# Mutating a nanobody against a peptidase C39-like domain

The site on this peptidase C39-like domain-containing protein from Spirochaetia posed a mixed chemical problem. Aromatic rings and proline lay among polar and charged groups, mostly in loops, so a binder had to cover greasy surface without stranding hydrogen-bonding partners.

Target sequence: MSPVFQNNFEAGKGNALQACIASILNRALDEVPDFIQAPDYLQYLNRWLAEQGMAFLKIDLVNGELVHPTAAGLLLLLAGPSPRGSHRHIVVGRTANNGFECVHDPYPNGGGLAGEPLWAGFLLPLDPGLPE

Starting nanobody: QVQLQESGGGLVQAGGSLRLSCAASGSIFNFDLSGWYRQAPGKQRELLASIELSGSTDYADSVKDRFTISRDNAKNTVYLQINSLKPEDTAVYYCNSFTISKNGGAEPYWGQGTQVTVSS

A model of the two together, with the target as the first chain:
């Protein structure tokens, strides 16, 4: 994971998602599409990831947690309330023994989410039996 | 190296107002994102307001009724108008700006801070 910062901060149109995906994949910001500009960003994100042997799994959280526990140490996206307004924000997180930790906020000098995360997004290999 | 210089702090009575200024020393124009922070003794630094190059603004809920951020791109200066000041607004106020490359690299610029002290 290499920190990549967003460069569009407009509420509801900012590119935190692009920056988080770029950070997890160790890509420059301009090597990753700005998915939120598409009418269906999840469909675009999954099409783009499939070309690279991956998929995006978005999971709604219950009280800021996964319904079923998972292994610690997984990189993921966390979406939740922004500290800067009424819109949602996305950060790079990691699964921990007790929920999640924020490991990179693409907002410069950001302090992460303003409350409990609302959903988690995992990047998964389509075929985990293939070598990396 | 480019430095940001805050000014406009000082001692003010509760209910008063101040206008803080943050000017760049150098030739950098068009910061992608600028913000004002404050830090009281023994507390963490908190973001109060931010403004992007297009003029869009965001505020912390604690100050949105009393504080206004603005920018003058011709003067390369960012302002914070702080009204209806309370003793709990006493802190060092910092400005911060970023240039962000198309690759997503952020270059931060910080000022040294200006003291605001609100007496009852």
């Amino acid at each position: 994971m290499s920190p990549v910062f967003q460069n569009n901060f407009e509420a509801g149109k900012g590119n935190a998602l692009q920056a988080c995906i770029a950070s997890i994949l160790n890509r420059a910001l301009d090597e990753v599409p700005d998915f939120i500009q598409a009418p269906d960003y999840l469909q675009y994100l999954n099409r783009w990831l499939a070309e690279q042997g991956m998929a995006f799994l978005k999971i709604d959280l219950v009280n800021g947690e996964l319904v079923h526990p998972t292994a610690a140490g997984l990189l993921l996206l966390l979406a939740g309330p922004s500290p800067r307004g009424s819109h949602r924000h996305i950060v790079v997180g990691r699964t921990a023994n007790n929920g999640f930790e924020c490991v990179h906020d693409p907002y410069p000098n950001g302090g992460g989410l303003a409350g409990e995360p609302l959903w988690a997004g995992f990047l998964l290999p389509l075929d985990p039996g293939l070598p990396e | 190296q480019v430095q940001l210089q805050e000014s406009g702090g000082g001692l003010v009575q509760a209910g008063g107002s101040l206008r803080l200024s943050c000017a760049a020393s150098g030739s950098i124009f068009n910061f992608d994102l600028s913000g004002w922070y404050r830090q009281a003794p023994g507390k963490q630094r908190e973001l109060l307001a931010s403004i992007e190059l297009s003029g869009s603004t965001d505020y912390a809920d604690s100050v949105k009724d009393r504080f206004t951020i603005s920018r003058d791109n011709a003067k390369n200066t960012v302002y914070l108008q702080i009204n209806s000041l309370k003793p709990e607004d006493t802190a060092v106020y910092y400005c911060n700006s970023f240039t962000i490359s198309k690759n997503g690299g952020a270059e931060p610029y910080w000022g040294q801070g200006t003291q605001v002290t609100v007496s009852s």

All structures and binding effects here were computed, so they are presumably sensible guesses, but none was measured. Numbering ran sequentially along each chain, without an antibody scheme. Each trial mutated the best design so far, the incumbent, and was compared with it.

## Trial 1: p.Ala106Arg

The mutation p.Ala106Arg was expected to hurt badly. In the binder's CDR3, Ala106 had rested against target Phe5, and with arginine there was no reliable pose. The long, charged side chain apparently could not be accommodated with its neighbours as they stood.

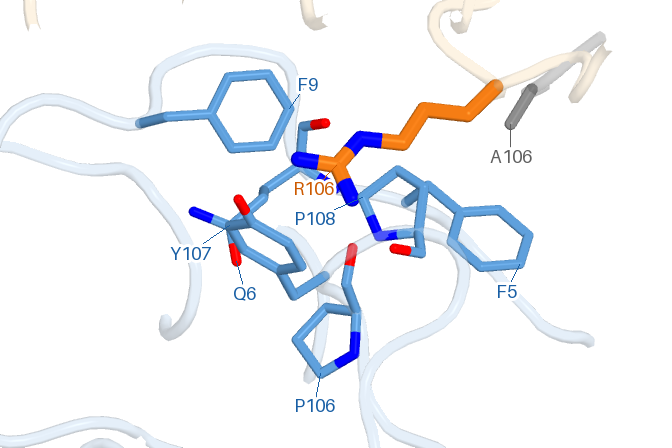
Overlaid on the earlier pose, p.Ala106Arg is shown near target Phe5 and Pro108, with old side chains gray, new ones orange and target residues blue. Here and below, any dashes link polar atoms that lie close in one sampled model; some don't hold up in repeat predictions, and the text doesn't count them.

## Trial 2: p.Asp58Trp and p.Asn96Tyr

Together, p.Asp58Trp and p.Asn96Tyr gave a large predicted loss. Binder Asp58, in CDR2, had lain against target Arg84, while Asn96, in CDR3, only grazed target Asn109. No dependable pose remained, and either bulky ring might have caused crowding.

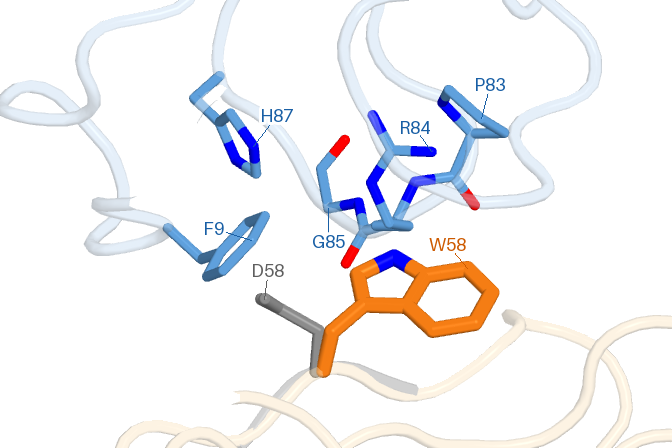
The mutation p.Asp58Trp is overlaid on the earlier pose near target Arg84.

## Trial 3: p.Tyr59Trp and p.Gly104Ile

The predicted effect of p.Tyr59Trp with p.Gly104Ile was strongly negative. Binder Tyr59, in CDR2, had merely brushed target Arg84, but Gly104, in CDR3, had shared a backbone hydrogen bond with target Phe5. The complex became uncertain. Glycine allows close approaches and unusual backbone angles, making its replacement a plausible, though unisolated, cause.

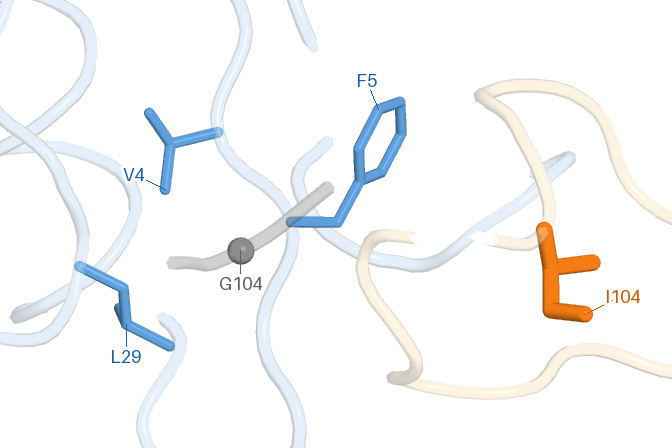
The mutation p.Gly104Ile is overlaid on the earlier pose near target Val4, Phe5 and Leu29.

## Trial 4: p.Asn103Ser

The mutation p.Asn103Ser was predicted to be helpful. In CDR3, Asn103 had touched target Ala28 and formed a backbone-to-backbone hydrogen bond with target Leu29. Serine kept the bond and gave up the Ala28 contact, suggesting that the backbone mattered most, although the contacts did not explain the gain. This became the incumbent.

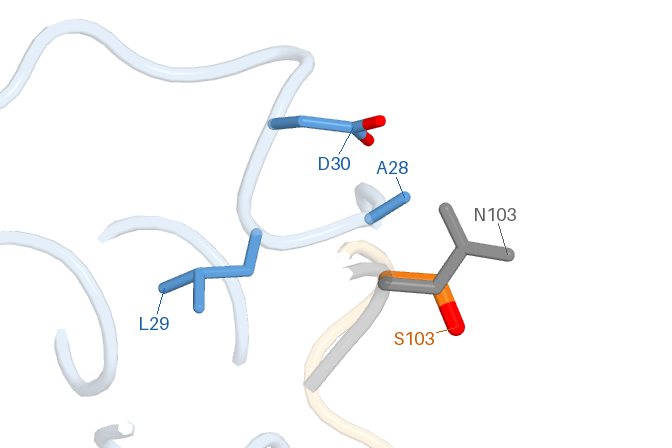
The mutation p.Asn103Ser is shown beside target Ala28, Leu29 and Asp30.

## Trial 5: p.Lys102Val and p.Ser103Thr

Combining p.Lys102Val with p.Ser103Thr was expected to hurt severely. These CDR3 neighbours had hydrogen-bonded, backbone to backbone, with target Asp30 and Leu29 respectively. The variant could not be placed confidently. Both replacements branch next to the backbone and may have strained the loop, and valine also removed a positive charge near the target's Asp30.

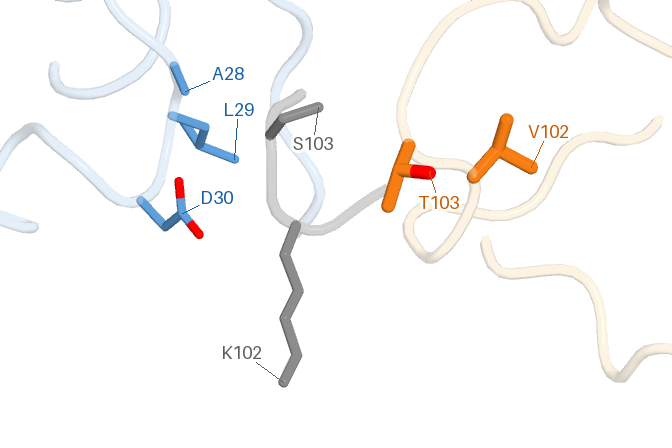
The mutations p.Lys102Val and p.Ser103Thr are overlaid on the earlier pose near target Leu29 and Asp30.

## Trial 6: p.Phe98Tyr and p.Ala106Arg

A large predicted loss followed p.Phe98Tyr with p.Ala106Arg. Binder Phe98, in CDR3, had covered target Pro108 and Asn109, with Ala106 on target Phe5. The pose was again unreliable, so adding a hydroxyl to the ring did not rescue the arginine.

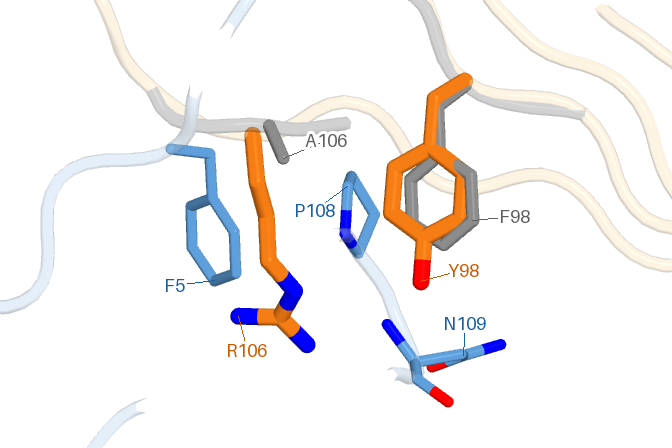
The mutations p.Phe98Tyr and p.Ala106Arg are overlaid on the earlier pose near target Phe5, Pro108 and Asn109.

## Trial 7: p.Phe98Tyr and p.Gly104Asp

The pair p.Phe98Tyr and p.Gly104Asp was predicted to be very harmful. It added a hydroxyl to the ring contacting target Pro108 and Asn109, and a charge where glycine had bonded to target Phe5. No trustworthy pose emerged, perhaps because one of these polar groups was costly to bury.

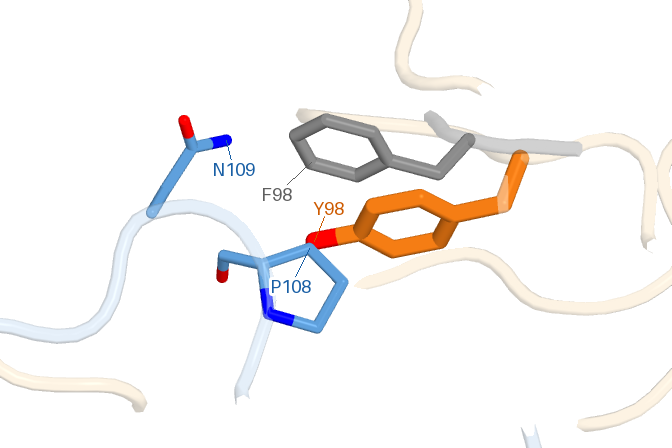
The mutation p.Phe98Tyr is shown with target Pro108 and Asn109.

## Trial 8: p.Ile100Leu and p.Ser103Asn

For p.Ile100Leu with p.Ser103Asn, the predicted effect was sharply negative. In CDR3, Ile100 had nestled against target Gln6, Asn7 and Phe9, while Ser103 bonded to target Leu29. The variant lacked a convincing pose. Since it differed from the starting design only by leucine, isoleucine's shape probably mattered beyond its hydrophobicity.

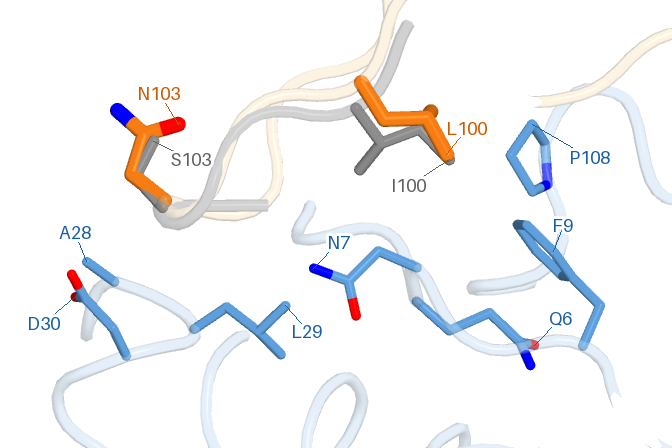
The mutations p.Ile100Leu and p.Ser103Asn are shown with target Gln6, Asn7, Phe9 and Leu29.

## Trial 9: p.Asp32Glu and p.Gly104Asp

Pairing p.Asp32Glu with p.Gly104Asp produced a heavy predicted loss. Binder Asp32, in CDR1, had scarcely reached target Phe9, and Gly104 had bonded to target Phe5. Placement became uncertain, as with the earlier Gly104 replacements, though glutamate could also have contributed.

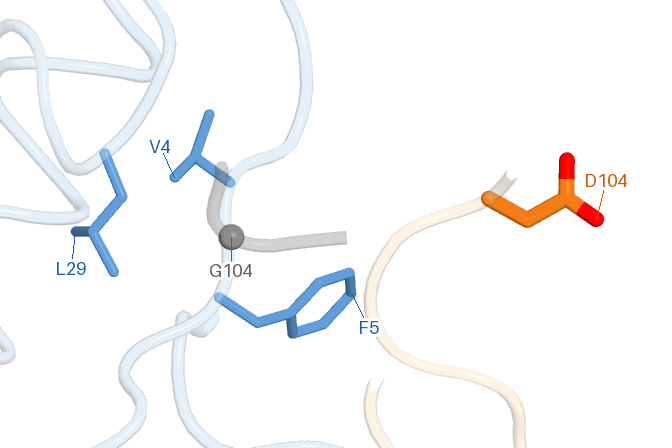
The mutation p.Gly104Asp is overlaid on the earlier pose near target Val4, Phe5 and Leu29.

## Trial 10: p.Ile100Trp and p.Gly104Asn

The mutations p.Ile100Trp and p.Gly104Asn were expected to hurt greatly. They enlarged the binder both against target Gln6, Asn7 and Phe9 and at the backbone bond to target Phe5, leaving no credible pose. Asparagine often mimics glycine's backbone angles, but any such advantage could have been masked by tryptophan's bulk.

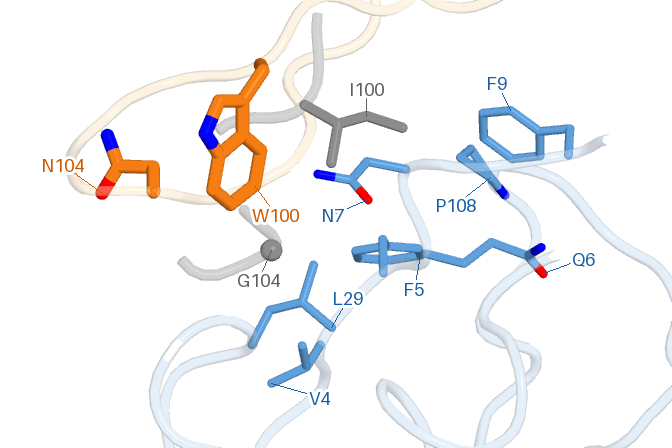
The mutations p.Ile100Trp and p.Gly104Asn are overlaid on the earlier pose near target Phe5, Asn7 and Phe9.

## Trial 11: p.Asp32Tyr and p.Ser103Phe

Introducing p.Asp32Tyr and p.Ser103Phe was predicted to be highly harmful. Rings replaced a marginal contact with target Phe9 and the small residue bonded to target Leu29. The complex could not be modelled confidently, and either ring might have been too large.

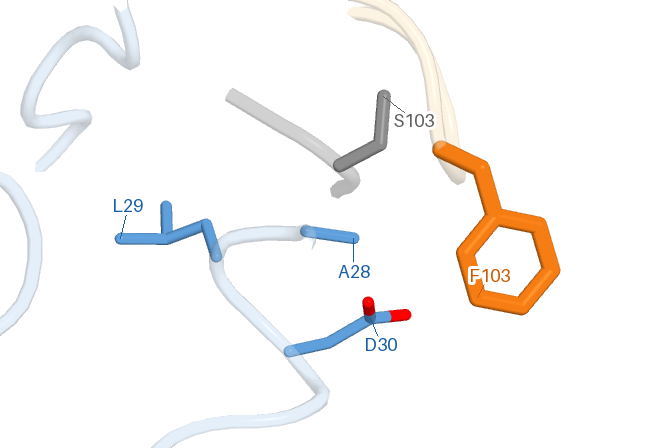
The mutation p.Ser103Phe is overlaid on the earlier pose near target Ala28, Leu29 and Asp30.

## Trial 12: p.Asp58Ser and p.Ala106Arg

With p.Asp58Ser and p.Ala106Arg, the predicted loss was large. The original residues had touched target Arg84 and Phe5 respectively, and the variant had no dependable pose. Arginine alone had already behaved this way, so little could be learned about serine.

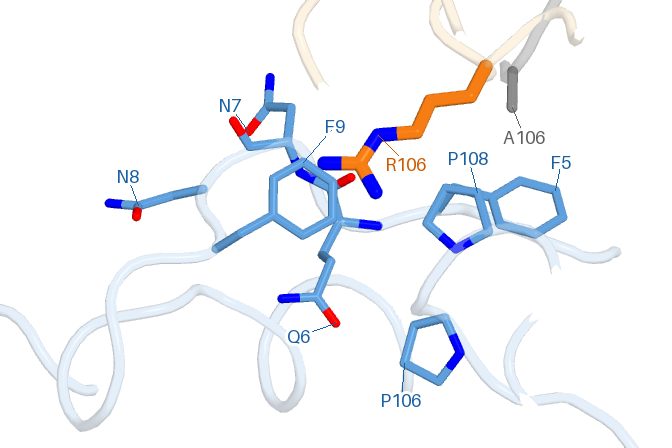
The mutation p.Ala106Arg is overlaid on the earlier pose near target Phe5 and Pro108.

## Trial 13: p.Phe98Ile and p.Ala106Arg

The combination of p.Phe98Ile and p.Ala106Arg gave a large predicted gain. Ile98 retained the contact with target Pro108 but released Asn109. Arg106 stayed against target Phe5, reached Pro108 and hydrogen-bonded to that proline's backbone.

The surrounding contacts shifted too. Binder Asp32 settled against target Phe9, binder Leu33 traded Phe9 for Asn109, and binder Ile100 left Gln6. The hydrogen bond to target Tyr107 passed from binder Ser50 to Glu52.

Arginine had fared poorly whenever position 98 was aromatic, so the smaller isoleucine plausibly made room for it around the target's Pro108. Isoleucine was not tested alone, however. Both mutations entered the incumbent.

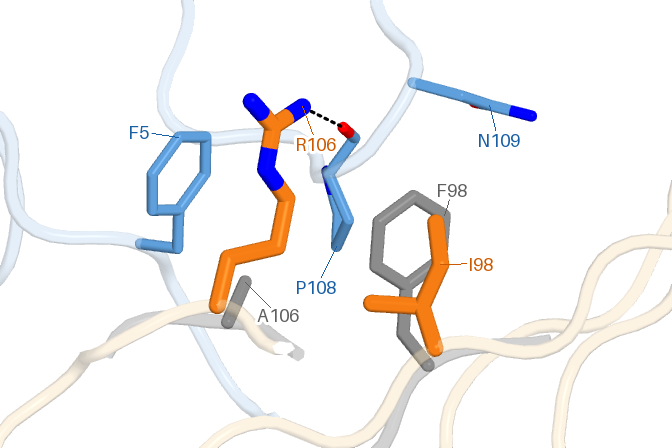
The mutations p.Phe98Ile and p.Ala106Arg are shown with target Phe5, Pro108 and Asn109.

## Trial 14: p.Ser50Tyr

The mutation p.Ser50Tyr was expected to hurt considerably. In CDR2, Ser50 now only skimmed target Asn109. Tyrosine found no lasting target contact and the nanobody shifted, suggesting that the ring did not fit the previous arrangement.

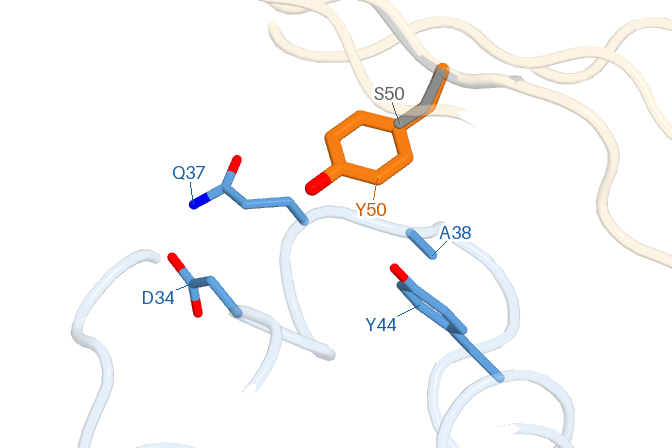
The mutation p.Ser50Tyr is shown near target Asp34, Gln37, Ala38 and Tyr44, with the old binder overlaid on the new pose.

## Trial 15: p.Asp32Glu and p.Ile100Thr

The predicted effect of p.Asp32Glu with p.Ile100Thr was strongly negative. In the incumbent, Asp32 leaned on target Phe9, and Ile100 on target Phe5, Asn7 and Pro108. No reliable pose survived. Threonine kept the branching but offered less hydrophobic surface, a possible cause alongside the longer glutamate.

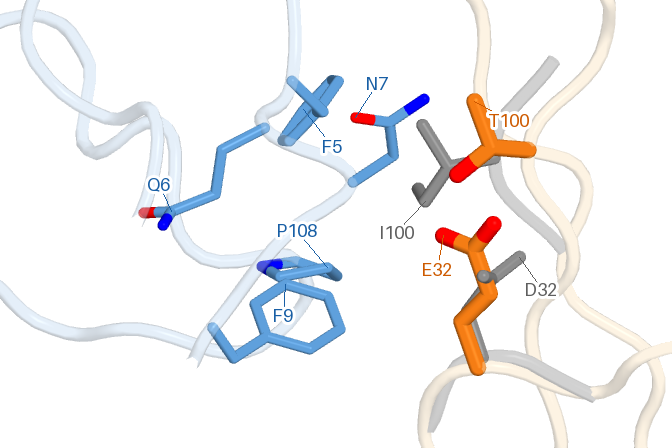
The mutations p.Asp32Glu and p.Ile100Thr are overlaid on the earlier pose near target Phe5, Asn7, Phe9 and Pro108.

## Trial 16: p.Gly105Arg and p.Arg106Ala

Moving the arginine along CDR3, through p.Gly105Arg and p.Arg106Ala, brought a large predicted loss. Arg105, like the glycine before it, made no persistent target contact. Ala106 kept target Phe5 but lost both the packing and the hydrogen bond with Pro108, and binder Leu33 left target Asn109. This suggested that arginine's value lay in its specific contacts more than its charge.

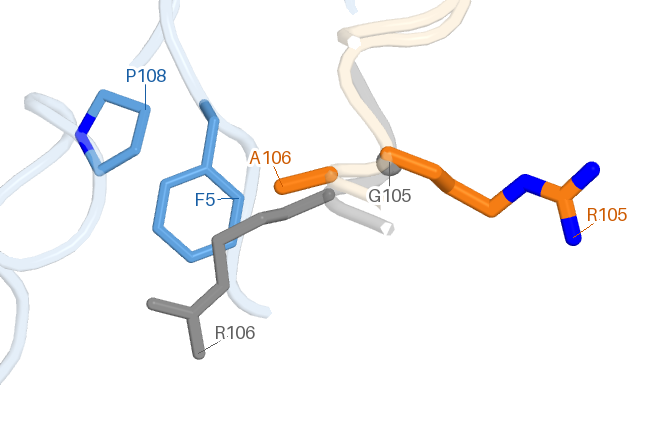
The mutations p.Gly105Arg and p.Arg106Ala are shown with target Phe5 and Pro108.

## Trial 17: p.Asp58Asn and p.Gly105Lys

Together, p.Asp58Asn and p.Gly105Lys were predicted to be helpful. Asn58 lay against target Arg84 as aspartate had, and position 105 still had no stable target contact. The contacts therefore did not explain the gain, and neither mutation could be credited alone. Both were kept.

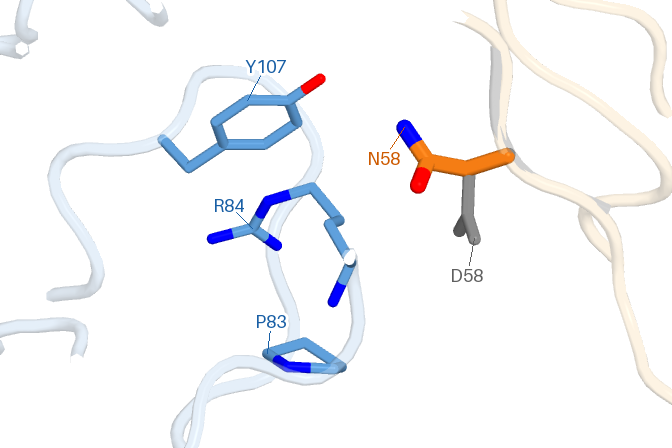
The mutation p.Asp58Asn is shown with target Pro83, Arg84 and Tyr107.

## The resulting design

The best design carried p.Asp58Asn, p.Phe98Ile, p.Asn103Ser, p.Gly105Lys and p.Ala106Arg. It had a confidently modelled interface and a large predicted gain over the start.

Final nanobody: QVQLQESGGGLVQAGGSLRLSCAASGSIFNFDLSGWYRQAPGKQRELLASIELSGSTNYADSVKDRFTISRDNAKNTVYLQINSLKPEDTAVYYCNSITISKSGKREPYWGQGTQVTVSS

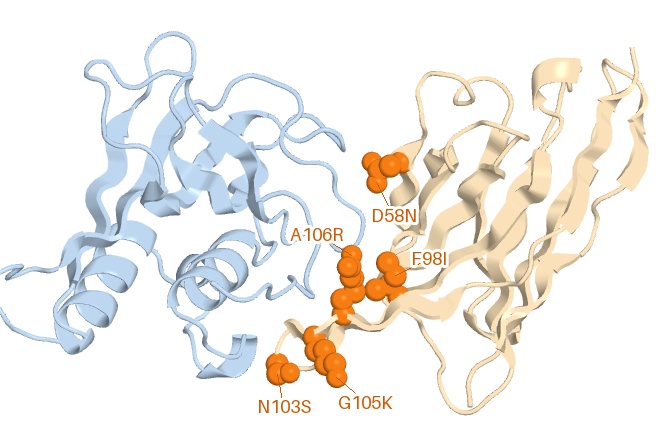
The final complex is shown with the target pale blue, the binder pale orange and the side chains that differ from the start as orange spheres.

## What the predictions favored

The predictions favored a closely fitted CDR3 around target Phe5 and Pro108. That meant compact, hydrophobic isoleucines at binder positions 98 and 100, with Arg106 supplying both packing and a hydrogen bond. Small Ser103 and Gly104 made backbone bonds to target Leu29 and Phe5.

Around this core, binder Leu33 covered target Tyr107 through Asn109, Asp32 and Glu52 met target Phe9, and Glu52 bonded to target Tyr107. Neutral Asn58 sufficed against target Arg84, and binder position 105 accepted lysine.

The clearest things to avoid were Arg106 combined with an aromatic residue at 98, leucine at 100 and tyrosine at 50. Replacing Gly104 or Asp32, or putting a branched or aromatic residue at 103, was also disfavored, although those mutations were only ever tested alongside others.